A lone histidine stands out among the glutamines and leucines of a helical site on the terminase from Pseudomonadaceae, the target of a 126-residue nanobody. Every structure and binding outcome described here is a computational prediction, and none comes from an assay.

Target sequence, possibly a single domain: MPFDSEHFERLLQQARQQADQAAAQGDAQLQHAAFLTLLEAVRQLGAASGDWRRMVARATEDFQHDEGI

Starting nanobody: QVQLVESGGGPVEAGGSLRLSCAASGRTISNTLIAWFRQAPGKEREFLSVLIWNDGSTSIADSVKGRFTMSRDPAKITVYLQMNGLKPEDTAVYYCAALPPYDYLYRNAADKYDDWGQGTQVTVSS

The predicted pose of the binder on its target:
Amino acid sequence: MPFDSEHFERLLQQARQQADQAAAQGDAQLQHAAFLTLLEAVRQLGAASGDWRRMVARATEDFQHDEGI
Amino acid sequence: QVQLVESGGGPVEAGGSLRLSCAASGRTISNTLIAWFRQAPGKEREFLSVLIWNDGSTSIADSVKGRFTMSRDPAKITVYLQMNGLKPEDTAVYYCAALPPYDYLYRNAADKYDDWGQGTQVTVSS
Repeated sequence: MPFDSEHFERLLQQARQQADQAAAQGDAQLQHAAFLTLLEAVRQLGAASGDWRRMVARATEDFQHDEGI
Repeated sequence: QVQLVESGGGPVEAGGSLRLSCAASGRTISNTLIAWFRQAPGKEREFLSVLIWNDGSTSIADSVKGRFTMSRDPAKITVYLQMNGLKPEDTAVYYCAALPPYDYLYRNAADKYDDWGQGTQVTVSS
């Protein structure tokens, strides 16, 4: 799956809004919601990073193969 | 998708108490908000309370704070709404619904919820 940067940025903005409002209001439940929202953004980034690692591994393999290893 | 089934509604006299249940099934409900709403005849759906499944924390709407509380049983994958001091104006169909945590600030907006139970009727007689 290609990385959905719009969804990722929306999650970050939502987490930021939730955290700022929780701090202003002393709202522990909202603070937890902010943490869960940030964790979802990290999960999205981790999935994209896995795709990137596969691409790098494939490119490295091709490079080594082309050099007559 | 979360599948939700409410139960525990029925007739009750004013001043009485009732506990509603909302059993969840389908995908795991970790990272899920479960909310209670109610709808009286001819009225819009009214937000009552929300629980974050992950830690069981709750928030109750001011209109029912002090009379209604929300809780969960993780073993049964069920949330509850305990209603005390019931009044005729509490007569409504009660619904549970699910929302992702990133929409927490929209928890009062019924149109943000994609997963709903079919409702259970509560009728409070005077």

Residues are numbered sequentially along each chain, without an antibody numbering scheme. The histidine is target His32. The nanobody's CDR2 lies against it and its neighbours Gln29, Ala33 and Leu36, while CDR3 reaches across to target Leu11, Gln14 and Gln18. All replacements are in the nanobody, and the contact partners named are always the target's. Each candidate is made from the current lead, initially the starting design, and compared with it.

## Candidate 1

Both p.Tyr102Phe and p.Tyr104Glu fall in CDR3. Tyr102 packs against target Leu11, Gln14 and Thr37, while Tyr104 hydrogen-bonds to Gln29 and covers Leu30 and Ala33. Predicted binding is much weaker, with no reliable pose. Burying a carboxylate against leucine and alanine is probably costly, though the phenylalanine may contribute.

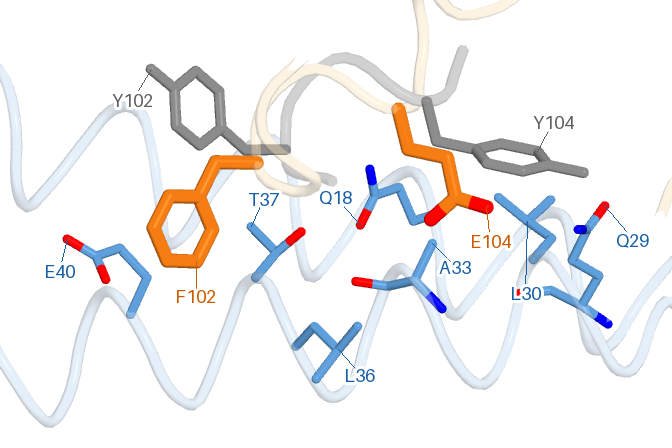
Replacements p.Tyr102Phe and p.Tyr104Glu are overlaid on the earlier pose near target Leu30 and Thr37, with old side chains gray, new ones orange and target residues blue. The close-ups each come from a single predicted structure, whose polar contacts are dashed; only those that persist from model to model count as bonds in the text.

## Candidate 2

Here p.Leu51Phe alters a CDR2 residue that only grazes target Gln29, and p.Tyr104Lys removes the ring over Leu30 and Ala33. Predicted binding weakens sharply, and the complex cannot be placed with confidence. A positive charge may suit this nonpolar patch no better than a negative one.

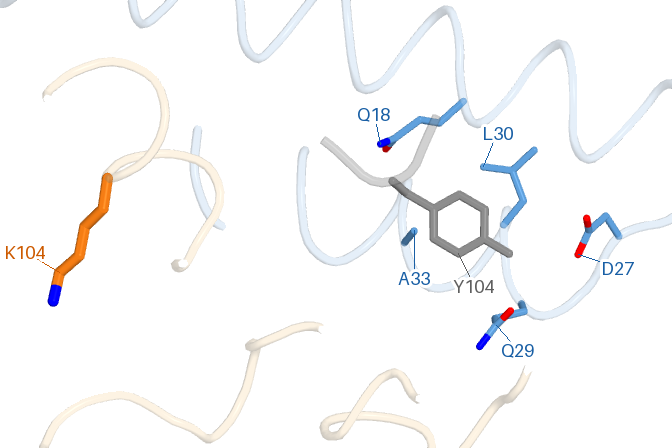
Replacement p.Tyr104Lys is overlaid on the earlier pose beside target Gln29, Leu30 and Ala33.

## Candidate 3

In CDR2, p.Asn54Arg changes a residue resting on target Leu36, and p.Ser57Gly one whose backbone hydrogen-bonds to Gln29. The pair gives far weaker predicted binding. No trustworthy pose emerges; arginine could crowd the leucine, or glycine could loosen the loop.

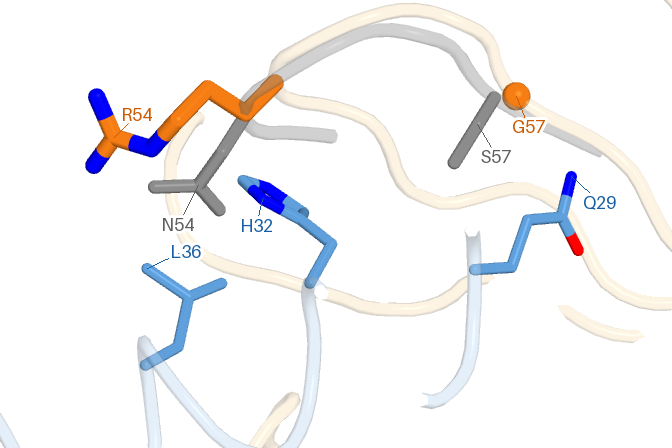
Replacements p.Asn54Arg and p.Ser57Gly appear with target Gln29, His32 and Leu36.

## Candidate 4

This candidate combines p.Asp55Pro, where aspartate leans on target His32, with p.Ser57Thr at the backbone link to Gln29. Binding is predicted to be much weaker, and the placement is uncertain. Proline and the branched threonine both restrict the backbone, so either might distort the CDR2 turn.

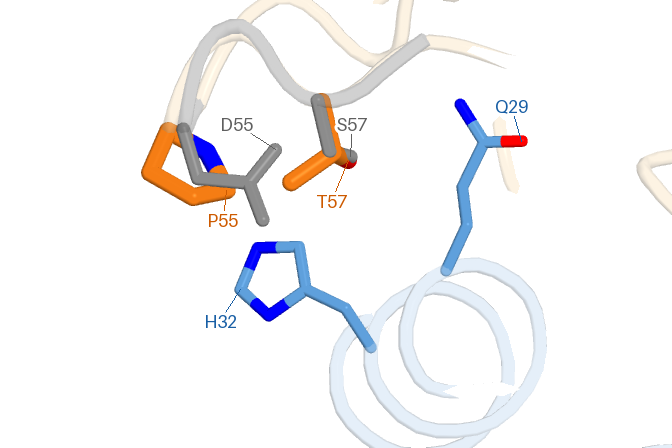
Replacements p.Asp55Pro and p.Ser57Thr are superposed on the earlier pose near target Gln29 and His32.

## Candidate 5

Replacements p.Ser57Gln and p.Ser59Tyr enlarge two CDR2 serines, the first bonded through its backbone to target Gln29 and the second just brushing it. Far weaker predicted binding follows, without a dependable pose. There may be too little room around Gln29 for both larger side chains.

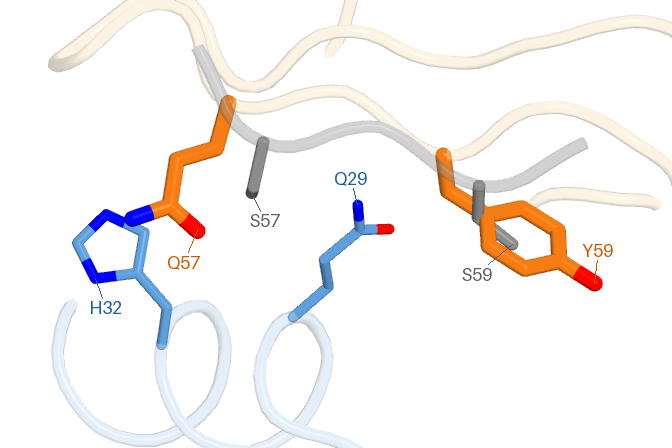
Replacements p.Ser57Gln and p.Ser59Tyr are shown with target Gln29 and His32.

## Candidate 6

With p.Ile52Leu comes p.Tyr102His. Ile52 lies on target Gln29, His32 and Ala33; Tyr102 packs on Leu11, Gln14 and Thr37, with backbone hydrogen bonds to Gln14 and Gln18. Predicted binding is stronger, and this becomes the current lead.

Leu52 now lies on target His32 and Leu36, while His102 keeps the tyrosine's contacts. Nanobody Asp55 gains a hydrogen bond to His32, and Pro101 reaches Ala33. Leucine's different branching may fit the helix better, and histidine offers a smaller polar ring for a partly polar surface, but their contributions cannot be separated.

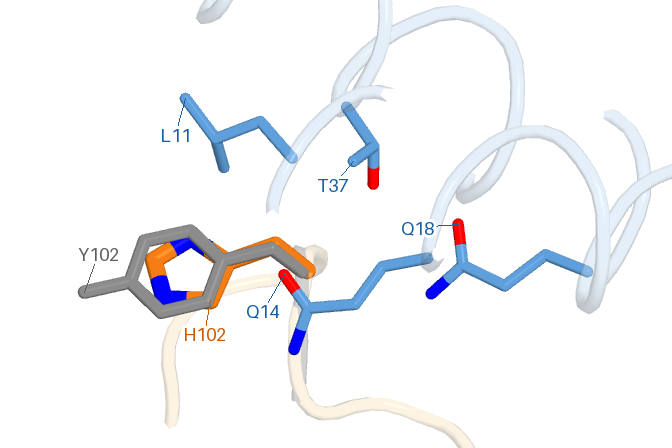
Replacement p.Tyr102His is shown among target Leu11, Gln14, Gln18 and Thr37.

## Candidate 7

CDR2 receives p.Val50Leu and p.Asn54Ser. In the current lead, Val50 has only a glancing contact with target Gln29, and Asn54 rests on Leu36. The result is stronger predicted binding, so both replacements are carried forward.

Ser54 keeps the Leu36 contact and hydrogen-bonds to target His32, while Asp55 loses its bond there. Leu50 remains peripheral. Nanobody Leu52 adds packing on Gln29 and Ala33, and Asn31 on Leu36, although Ser57 and Pro101 each give up some packing. The short serine plausibly lets the loop settle against the helix, though Leu50 could help indirectly.

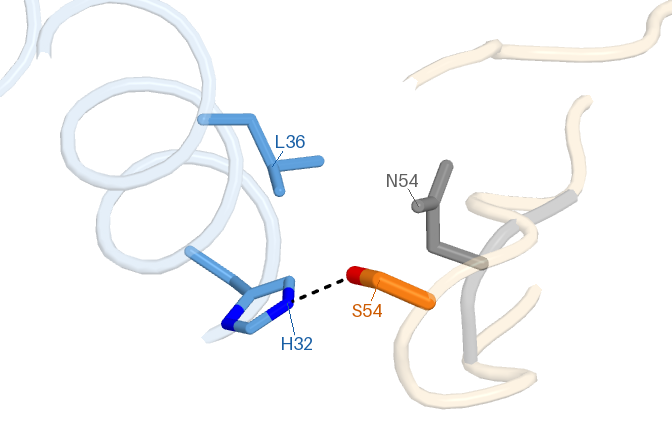
Replacement p.Asn54Ser is drawn beside target His32 and Leu36.

## Candidate 8

In CDR1, p.Asn31Trp replaces a residue that packs on target Leu36 and hydrogen-bonds to its backbone. In CDR3, p.Tyr104Ile replaces the ring on Gln29, Leu30 and Ala33. Predicted binding is essentially unchanged, and the current lead stays.

Trp31 lies along target Leu39, Glu40 and Arg43, and Ile104 against Gln18, Leu30 and Ala33. The hydrogen bonds of both old side chains disappear, as does one from Ser57 to Gln29, while Leu50 and His102 gain backbone bonds. Gains and losses may cancel. Position 104 evidently can do without an aromatic ring.

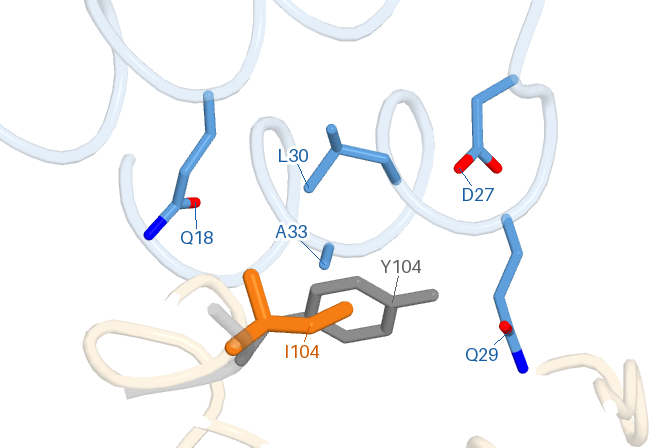
Replacement p.Tyr104Ile appears with target Gln18, Gln29, Leu30 and Ala33.

## Candidate 9

Two nanobody leucines turn polar through p.Leu33Arg and p.Leu52Gln. Leu33, in CDR1, hardly reaches target Leu36, whereas Leu52 covers Gln29, His32, Ala33 and Leu36. Predicted binding is far weaker, and no pose is convincing. Glutamine would replace a central hydrophobic contact with an amide, and arginine could disturb the packing between loops.

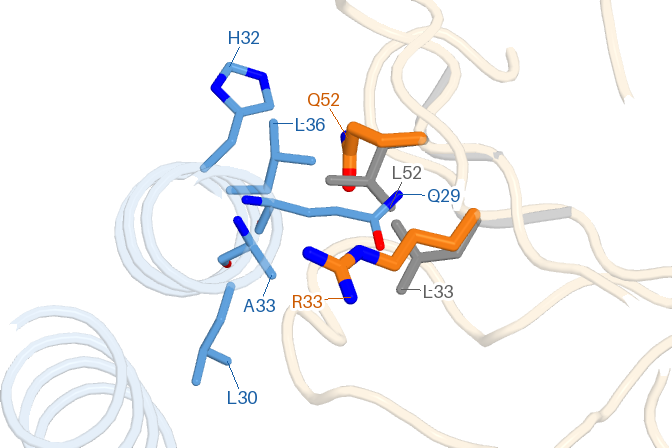
Replacements p.Leu33Arg and p.Leu52Gln are overlaid on the earlier pose near target His32, Ala33 and Leu36.

## Candidate 10

The adjacent replacements p.Tyr104Gln and p.Leu105Asp affect CDR3 residues that both pack on target Leu30, with the tyrosine also contacting Gln29 and Ala33. Predicted binding becomes much weaker and the orientation unreliable. Taking both hydrophobic partners away from Leu30 is a likely cause.

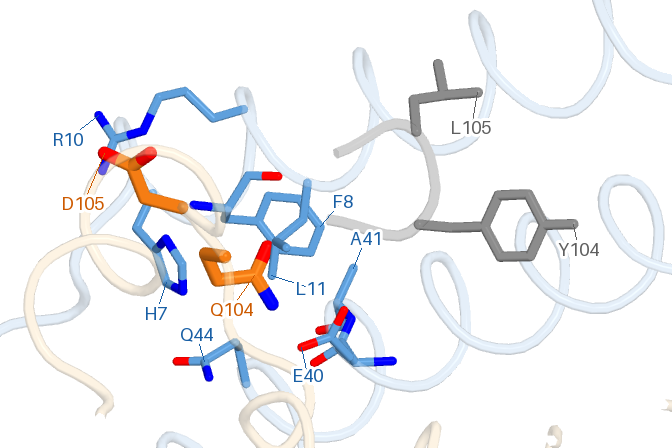
Replacements p.Tyr104Gln and p.Leu105Asp are superposed on the earlier pose, with target Phe8, Leu11 and Glu40 among the residues drawn.

## Candidate 11

Next come p.Ser57Asp and p.Pro101Gln. Ser57 now bonds to target Gln29 through both side chain and backbone. Pro101, in CDR3, packs on Leu36 and Glu40, with backbone bonds to Gln18 and Thr37. The prediction is for much weaker binding, with no secure pose. Aspartate may spoil the serine's bonding geometry, and glutamine may be too long and polar beside Leu36.

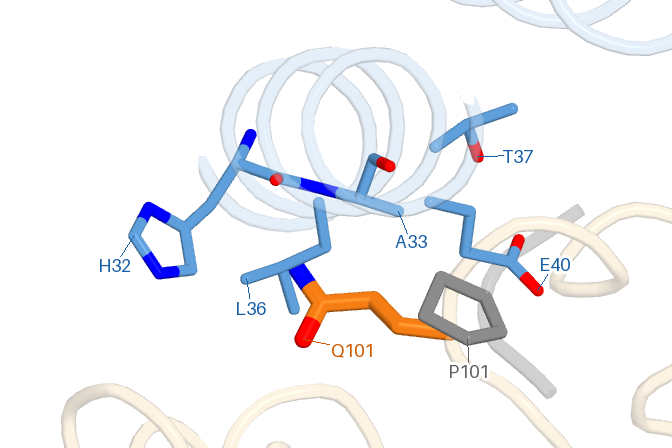
Replacement p.Pro101Gln is overlaid on the earlier pose by target Leu36, Thr37 and Glu40.

## Candidate 12

Replacements p.Asn31Val and p.Ser57Ala remove side chains that hydrogen-bond to the target's Leu36 backbone and to Gln29, respectively. Predicted binding turns out far weaker, leaving the pose unresolved. Lost hydrogen bonds may be responsible, yet candidate 8 tolerates losing both, perhaps because its new packing compensates.

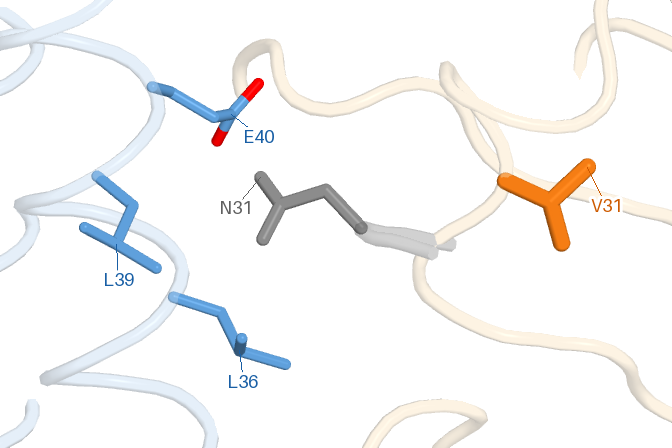
Replacement p.Asn31Val is superposed on the earlier pose near target Leu36, Leu39 and Glu40.

## Candidate 13

Here p.Asp55Ser changes the residue against target His32, and p.His102Tyr restores the original ring. In the current lead, His102 packs on Leu11, Gln14, Thr37 and Glu40, bonding through its backbone to the last two and through its side chain to Glu40. Binding is predicted to be far weaker.

Ser55 still touches target His32. Tyr102 keeps the other contacts but loses Glu40, which instead bonds to nanobody Asn31. Leu52 loses Ala33, and Pro101 shifts its packing from Glu40 to Thr37. Histidine's pairing with the carboxylate may therefore matter, though losing Asp55 could also contribute.

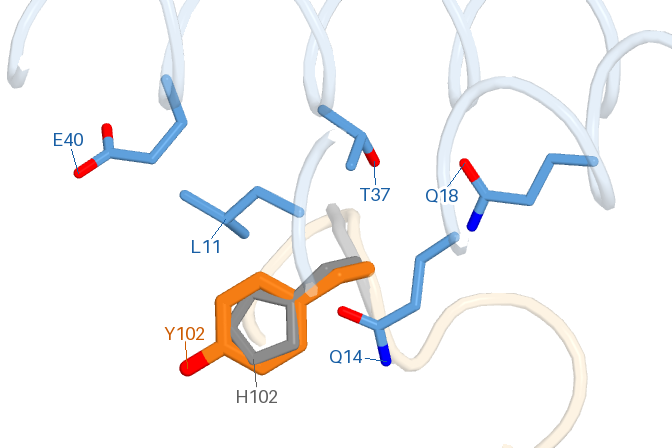
Replacement p.His102Tyr is shown with target Leu11, Gln14, Thr37 and Glu40.

## Candidate 14

CDR3 takes p.Pro101Val together with p.Tyr104Ile. The proline rests on target Leu36 and Glu40, and the tyrosine bonds to Gln29 while covering Leu30 and Ala33. Predicted binding is stronger, making this the current lead.

Val101 packs on target Ala33 and Leu36, and Ile104 on Gln18, Leu30 and Ala33. His102 moves its backbone bonds from Thr37 and Glu40 to Gln14 and Gln18, Asp103 gains a bond to Gln14, and Asn31 loses its packing on Leu36. Compact aliphatic side chains seem to fit well around the small Ala33. Candidate 8 hints that isoleucine alone is insufficient, but its tryptophan clouds that comparison.

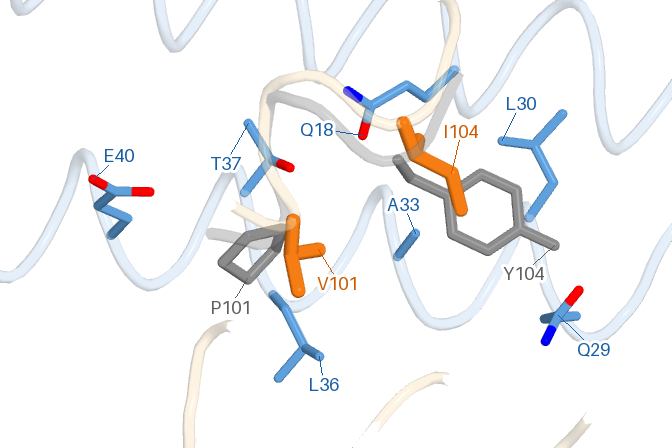
Replacements p.Pro101Val and p.Tyr104Ile are drawn with target Gln18, Leu30, Ala33 and Leu36.

## Candidate 15

With p.Ser57Val and p.His102Asp, the nanobody changes the serine bonded to target Gln29 and the histidine bonded to Glu40. Much weaker binding is predicted, with no credible pose. Aspartate would face a like charge and cover less of Leu11, while valine has no hydroxyl to offer Gln29.

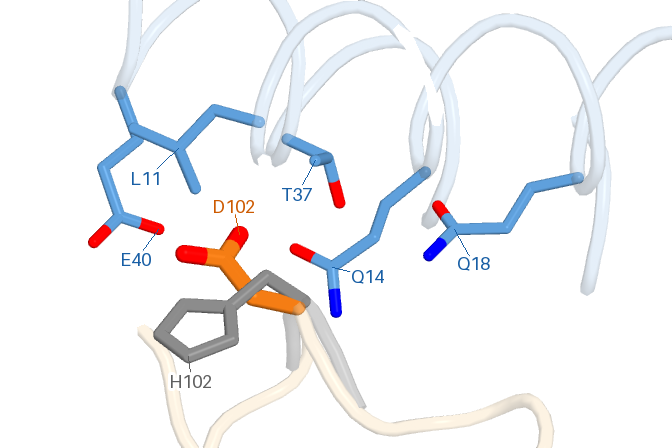
Replacement p.His102Asp is overlaid on the earlier pose near target Leu11, Gln14 and Glu40.

## Candidate 16

Replacements p.Leu52Arg and p.Val101Ile involve residues that share target Ala33 and Leu36, with Leu52 also touching His32. Predicted binding weakens greatly, and the docking is uncertain. A buried arginine is the more obvious suspect, so isoleucine at 101 remains an open question.

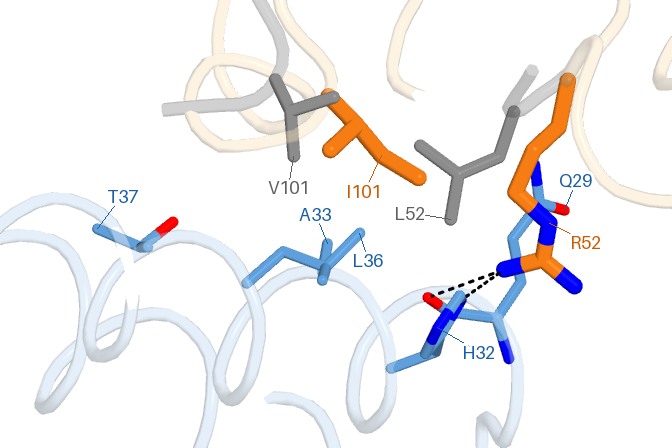
Replacements p.Leu52Arg and p.Val101Ile appear beside target His32, Ala33 and Leu36.

## Candidate 17

This candidate pairs p.Leu52Phe, over target His32, Ala33 and Leu36, with p.Ile104Thr, over Gln18, Leu30 and Ala33. It has far weaker predicted binding and lacks a well-defined pose. Phenylalanine may overfill its space, while threonine is smaller than isoleucine and brings a hydroxyl to a nonpolar patch.

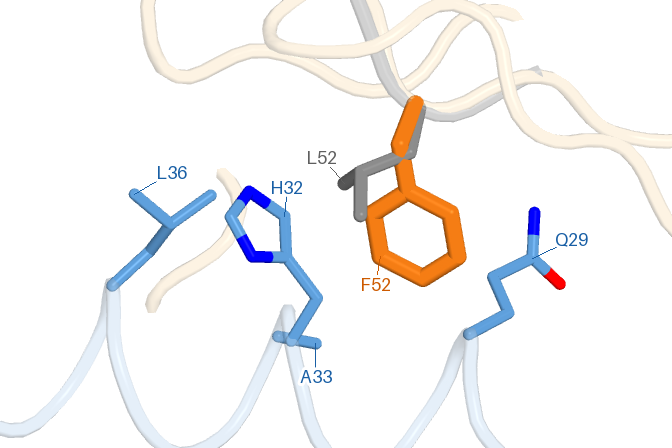
Replacement p.Leu52Phe is superposed on the earlier pose by target His32, Ala33 and Leu36.

## Candidate 18

In CDR2, p.Asp55Thr changes the residue against target His32, and p.Ser59Gln a serine that now hydrogen-bonds to Gln29. Predicted binding is weaker, so neither is kept.

Thr55 still touches target His32, and Gln59 bonds to both Asp27 and Gln29. However, nanobody Ser54 loses its bond to His32, and Leu52 its contact with Ala33. The gain at the rim may come at the expense of the central fit.

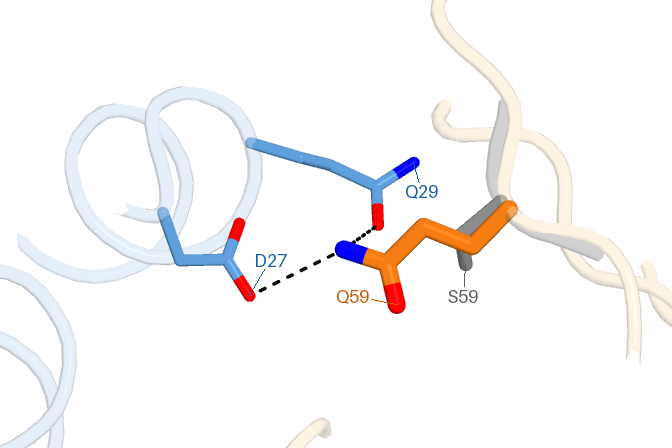
Replacement p.Ser59Gln is shown with target Asp27 and Gln29.

## The resulting design

Candidate 14 is the best overall, with a confidently modelled interface and far stronger predicted binding than the start. It carries p.Val50Leu, p.Ile52Leu, p.Asn54Ser, p.Pro101Val, p.Tyr102His and p.Tyr104Ile.

Final nanobody: QVQLVESGGGPVEAGGSLRLSCAASGRTISNTLIAWFRQAPGKEREFLSLLLWSDGSTSIADSVKGRFTMSRDPAKITVYLQMNGLKPEDTAVYYCAALPVHDILYRNAADKYDDWGQGTQVTVSS

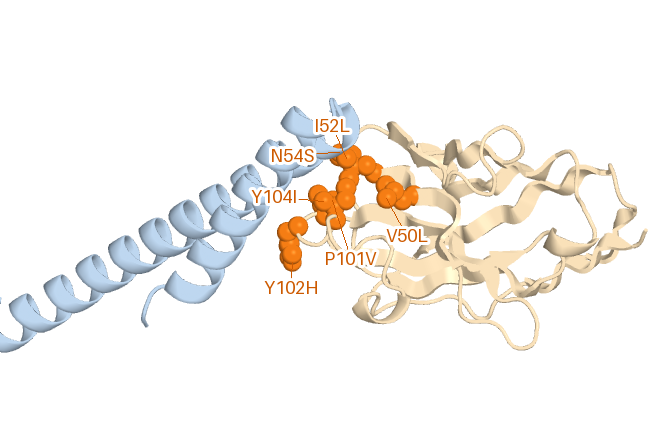
The whole final complex shows the target in pale blue, the nanobody in pale orange and side chains that differ from the start as orange spheres.

## What the target wants

The predictions favor medium-sized aliphatic side chains over target Leu30, Ala33 and Leu36, supplied by nanobody Leu52, Val101, Ile104 and Leu105. Around that core they favor compact polar residues: Ser54 and Asp55 at target His32, and Ser57 and Ser59 at Gln29. In CDR3, His102 packs on target Leu11 and Thr37 while bonding to Glu40, its backbone engages Gln14 and Gln18, and Asp103 also bonds to Gln14.

They disfavor charged or small polar residues in the core, a bulky ring at 52 and an acid facing target Glu40. Every candidate that replaces Ser57 has far weaker predicted binding, so that serine is best left alone. Because the replacements all come in pairs, each of these single-position preferences remains an inference.